# Mutating a minibinder against a Pseudomonadota peroxidase

The target is a peroxidase from Pseudomonadota, or possibly one domain of it.

Target sequence: MSFLLSSPGTTNLPDVFQKYPKRGIMILHLIDDIMREESPLTDGERELIFTYISGLNSCSFCFHSHVPAATAYGIDESIFGDMKINLDSPKVDKKLQPILIYAKKLTLTPTQVTKADVDAIYAEGWNEQAFFDVVCICCVVNFMNRFVNGVGVDVDPETAHQTGASVLPTIGYSGWAANLEKSLAS

Starting minibinder sequence: NMTEEERKKAIELLKAKIEMQKQKLEALEKIDTSKLSKEERREVERKIRGLQASSRYFIKFDTKRIEELQ

All structures and binding effects described here are computed, not measured.

## Gly50 to Asn

Binder Gly50, in helix 2, only grazes target Tyr73 and Pro169. How does an Asn variant compare with the parent, meaning the best design so far?

Prediction: It is a far poorer predicted binder, with no reliable bound structure. Glycine may let the helix approach the target more closely than Asn can.

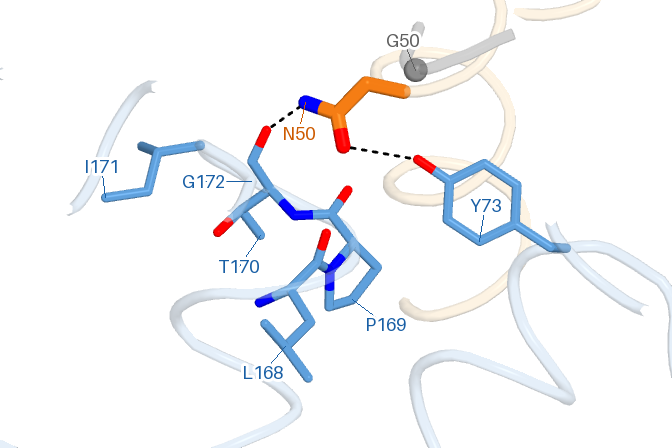
Gly50 to Asn near target Tyr73 and Pro169, with the old residue gray, the new one orange and target residues blue. In every panel, a dashed line is a polar contact in that particular model; the text goes by what most predictions agree on, which may be fewer bonds.

## Arg56 to Tyr

Binder Arg56, in helix 2, hydrogen-bonds to the backbone of target Ala72. What happens with Tyr here?

Prediction: The variant is a poorer predicted binder than the parent. Its placement is uncertain, but a rigid ring may fit awkwardly beside Ala72.

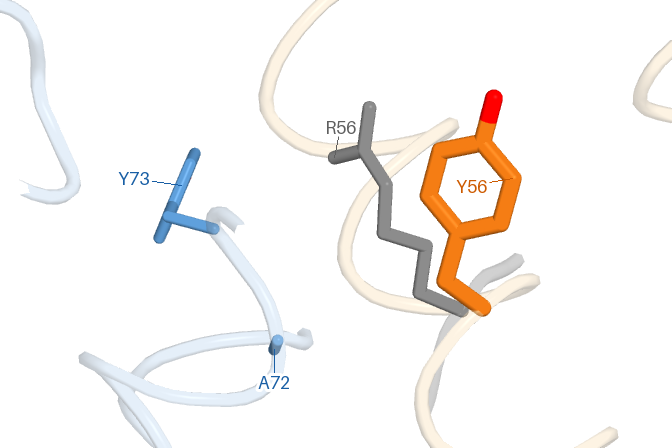
Arg56 to Tyr, with target Ala72 and Tyr73.

## Arg56 to Ala

What if the same binder arginine, with its hydrogen bond to target Ala72, shrinks to Ala?

Prediction: This too makes a poorer predicted binder. No dependable complex emerges, and a methyl group may offer too little surface to replace the lost contact.

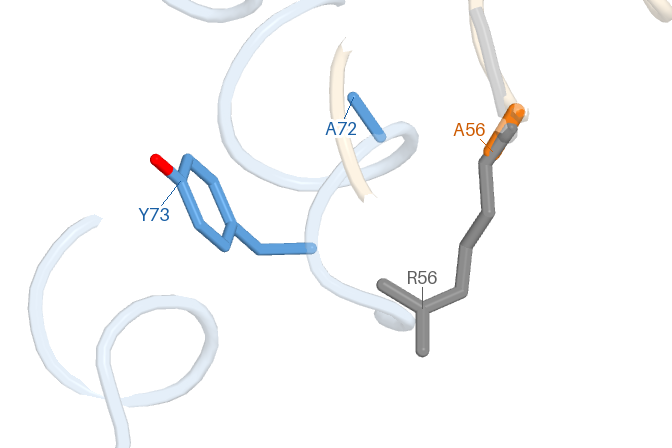
Arg56 to Ala, beside target Ala72 and Tyr73.

## Arg49 to Lys

In helix 2, binder Arg49 hydrogen-bonds to the backbone of target Arg36 and forms a salt bridge with Asp43, close to the target's own positive Arg46. How does Lys fare?

Prediction: Lys gives a much poorer predicted binder that cannot be placed reliably. Since the charge is preserved, the site probably depends on arginine's reach and its flat, hydrogen-bonding guanidinium group.

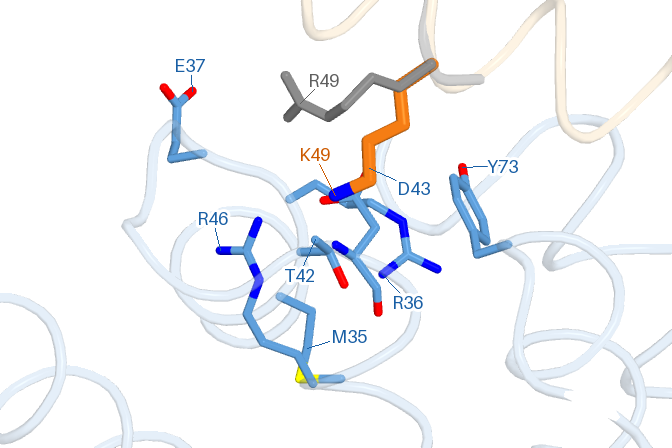
Arg49 to Lys, among target Arg36, Asp43 and Arg46.

## Arg56 to Val

What follows when Val replaces binder Arg56, the hydrogen-bond donor to the backbone of target Ala72?

Prediction: The variant is a comparable predicted binder, so the parent stays. Val rests against Ala72, while binder Lys60 loses its salt bridge to target Glu77. Compact nonpolar packing may offset the missing polar contacts.

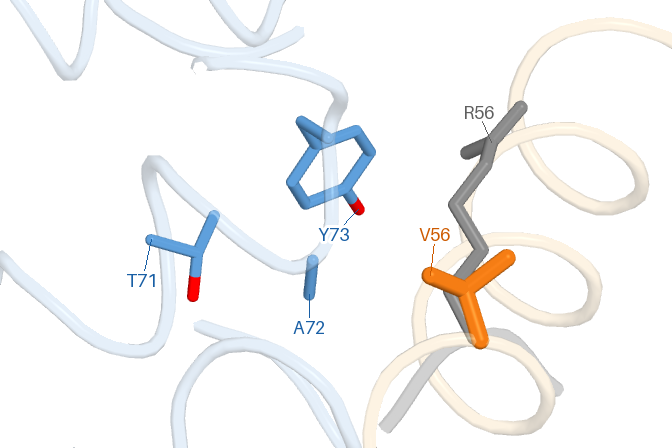
Arg56 to Val, with target Thr71, Ala72 and Tyr73.

## Ala53 to Ser

Binder Ala53, in helix 2, nestles against target Ala72 and Tyr73. What does the added hydroxyl of Ser do?

Prediction: The result is a far poorer predicted binder, without a settled binding mode. Burying a hydroxyl in a snug, nonpolar spot is a likely cost.

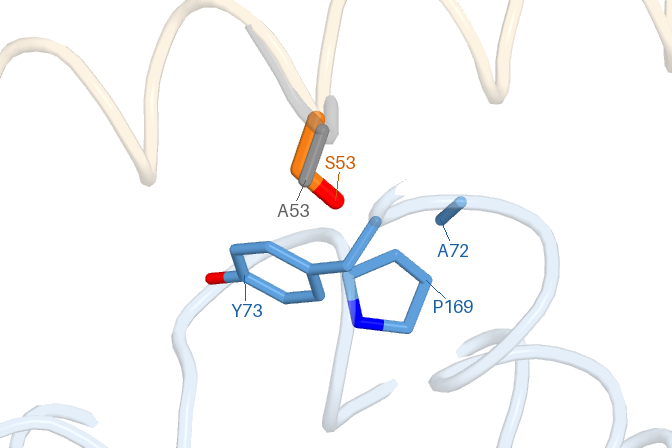
Ala53 to Ser, near target Ala72, Tyr73 and Pro169.

## Ser54 to Glu

The backbone of binder Ser54, in helix 2, hydrogen-bonds to that of target Pro169. How does Glu compare?

Prediction: This variant is a better predicted binder and becomes the parent. Glu54 keeps the backbone bond and also lies against target Thr170. With no new salt bridge, the gain plausibly comes from packing by the longer side chain.

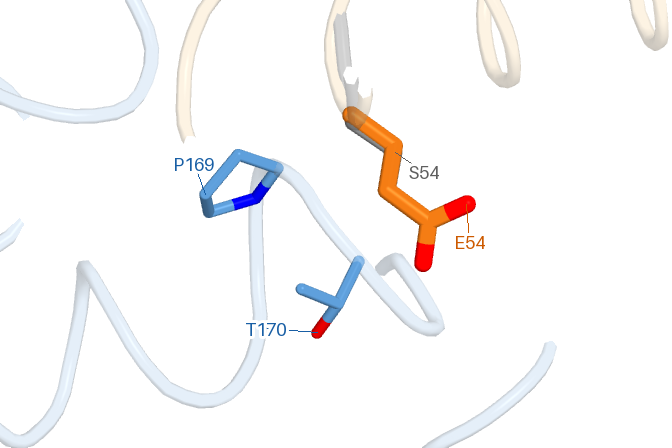
Ser54 to Glu, with target Pro169 and Thr170.

## Ala53 to Asp

The methyl group of binder Ala53 touches target Ala72 and Tyr73. What is the effect of Asp?

Prediction: Asp makes a much poorer predicted binder, and its contacts cannot be assigned reliably. The larger, charged group would probably have to shed water without gaining a partner.

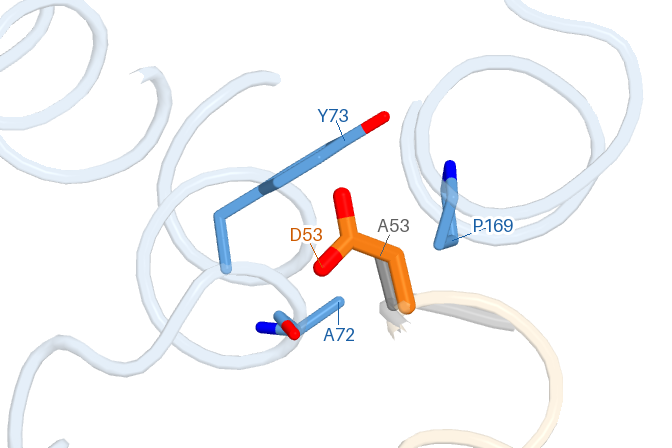
Ala53 to Asp, beside target Ala72, Tyr73 and Pro169.

## Arg49 to Asn

Binder Arg49 links target Asp43 and the Arg36 backbone, but sits near the like charge of target Arg46. What does neutral Asn do?

Prediction: A far poorer predicted binder results, with no trustworthy docking. Asn is probably too short to span both partners, and any relief from repulsion seems not to repay the lost salt bridge.

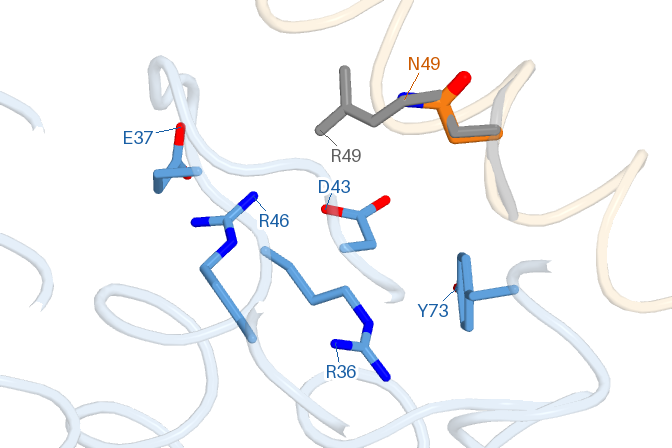
Arg49 to Asn, among target Arg36, Asp43 and Arg46.

## Arg46 to Gln

The binder's Arg46, in helix 2, forms salt bridges with target Asp32 and Glu37 and leans on target Arg36. How does Gln fare?

Prediction: The variant is a far poorer predicted binder whose position is unresolved. Gln can hydrogen-bond, but this acidic patch likely calls for a long, positive side chain.

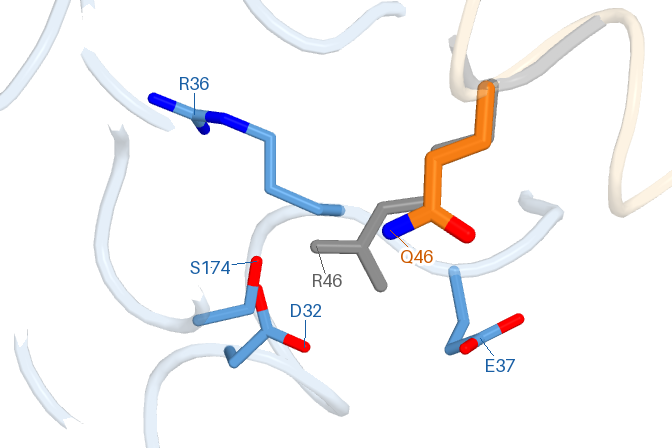
Binder Arg46 to Gln, with target Asp32, Arg36 and Glu37.

## Arg65 to Lys

Binder Arg65, late in helix 2, has no lasting contact with the target. What changes with Lys?

Prediction: The variant is an essentially equivalent predicted binder, and the mutation is not kept. Lys makes no steady contact either, which may explain why the swap is tolerated.

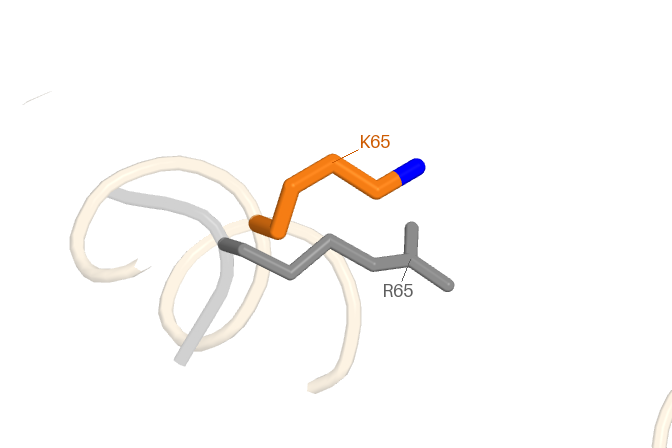
Arg65 to Lys, with no target residue close enough to draw.

## Ala53 to Ser, alongside Glu54

Binder Ala53 still meets target Ala72 and Tyr73. How does Ser fare now that the parent carries Glu54?

Prediction: Again it is a far poorer predicted binder, lacking a reliable complex. The extra packing next door apparently cannot make up for a polar group here.

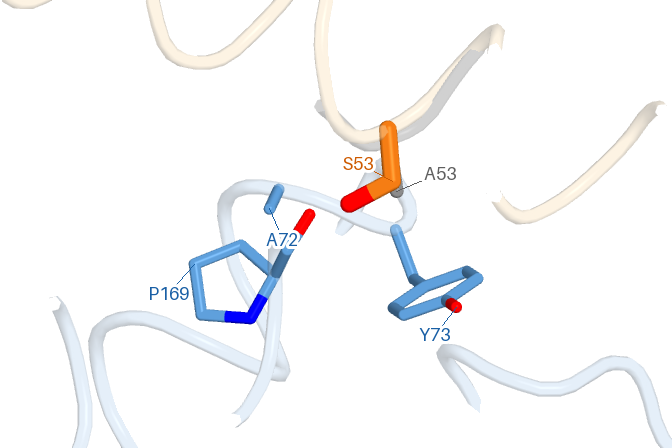
Ala53 to Ser, with target Ala72, Tyr73 and Pro169.

## Glu54 to Asp

Binder Glu54 touches target Thr170 and shares a backbone hydrogen bond with Pro169. What happens with Asp, one methylene shorter?

Prediction: Shortening it yields a much poorer predicted binder with no clear placement. Length alone cannot explain this, since the smaller Ser supported a modelled complex. Asp may hold its charge too near the target backbone, and it also tends to weaken helices.

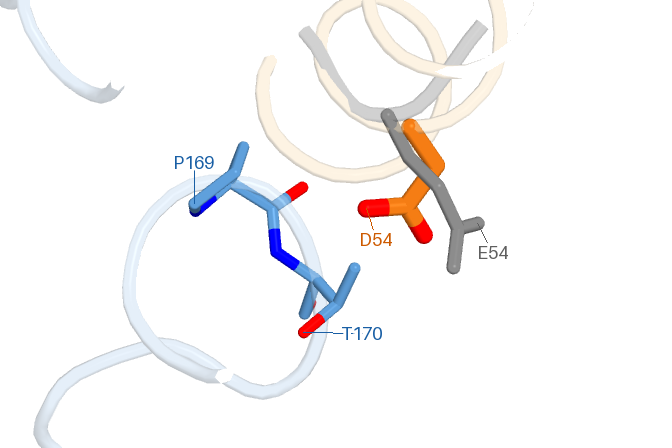
Glu54 to Asp, near target Pro169 and Thr170.

## Arg42 to Phe

In the parent's helix 2, Arg42 forms a salt bridge with target Glu37 and lies against Glu38. How does Phe compare?

Prediction: The Phe variant is a far poorer predicted binder, and no bound arrangement is dependable. An uncharged aromatic ring probably suits this acidic loop badly.

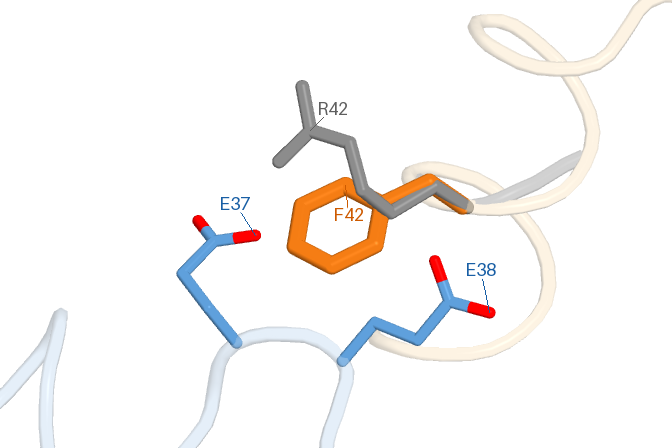
Arg42 to Phe, beside target Glu37 and Glu38.

## Lys60 to Ile

Binder Lys60, in helix 2, forms a salt bridge with target Glu77. What does nonpolar Ile do here?

Prediction: Ile gives a better predicted binder and joins Glu54 in the new parent. It packs against target Thr71, while binder Lys64 takes over the bridge to Glu77. The benefit may come from adding packing while keeping a charge pair.

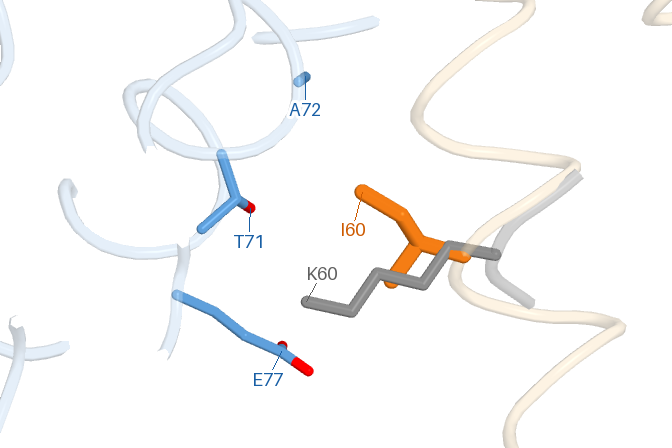
Lys60 to Ile, with target Thr71, Ala72 and Glu77.

## Ala53 to Tyr

What if binder Ala53, lying against target Ala72 and Tyr73, grows into Tyr?

Prediction: This is a much poorer predicted binder, with no convincing fit. The ring likely needs more room than the site offers.

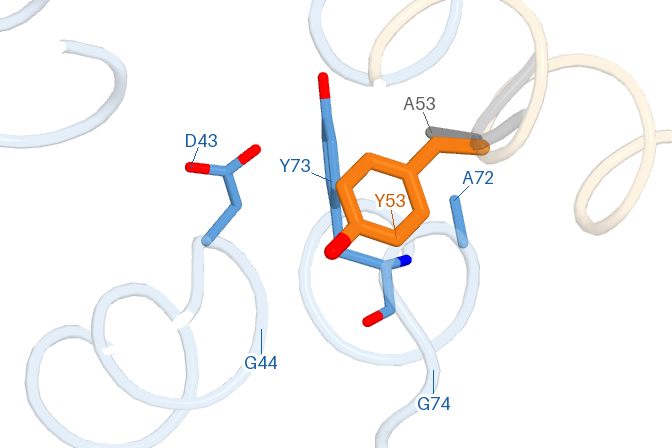
Ala53 to Tyr, among target Asp43, Ala72, Tyr73 and Gly74.

## Leu25 to Phe

Binder Leu25, in helix 1, makes no persistent target contact. What is the effect of Phe?

Prediction: The variant is a better predicted binder and becomes the parent. Phe25 has no steady target contact either, but binder Arg56 now touches target Gly74, and Glu54 loses its backbone bond to target Pro169. These contacts do not clearly explain the gain, though altered packing between the binder's helices is one possibility.

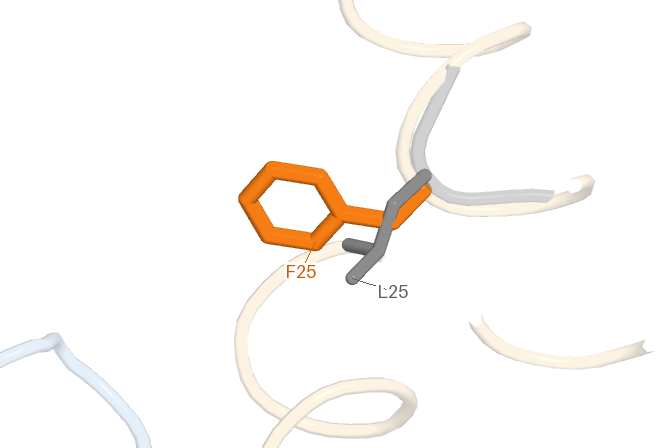
Leu25 to Phe, with no target residue near enough to show.

## Leu25 to Phe, Ser54 to Glu and Lys60 to Ile together

The best design overall carries these three mutations. It is a far better predicted binder than the starting design, and its interface is modelled with confidence.

Final sequence: NMTEEERKKAIELLKAKIEMQKQKFEALEKIDTSKLSKEERREVERKIRGLQAESRYFIIFDTKRIEELQ

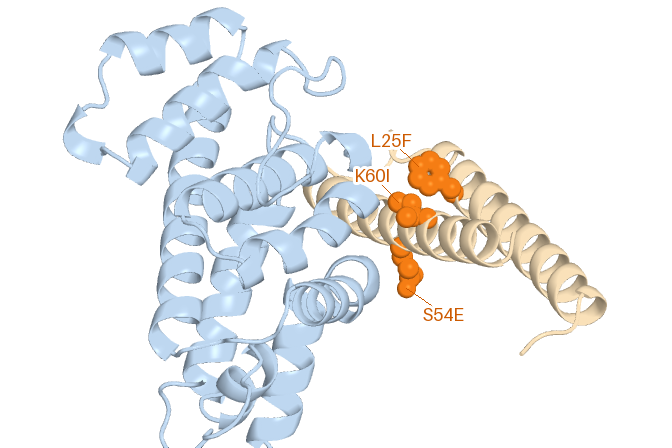
The final complex, with the target pale blue, the binder pale orange and the mutated side chains as orange spheres.

## What this target wants from a binder

The predictions favor a helix that presents arginines to the target's acidic patch: binder Arg42 beside target Glu38, binder Arg46 bridging Asp32 and Glu37, and binder Arg49 reaching Asp43 and the Arg36 backbone. They disfavor every replacement tried at these positions, even Lys at 49.

Near target Tyr73, they favor very small residues, namely binder Gly50 and Ala53. The larger or more polar side chains tried there are the ones to avoid.

Farther along, they favor side chains that pack: binder Glu54 on target Thr170, and binder Ile60 on Thr71, with binder Lys64 pairing with Glu77. Asp is disfavored at 54, and position 56 accepts Arg or Val more readily than Ala or Tyr. Binder Tyr57 lies on target Ala165 and Pro169, though no variant tests it. Away from the interface, the predictions prefer Phe to Leu at binder position 25.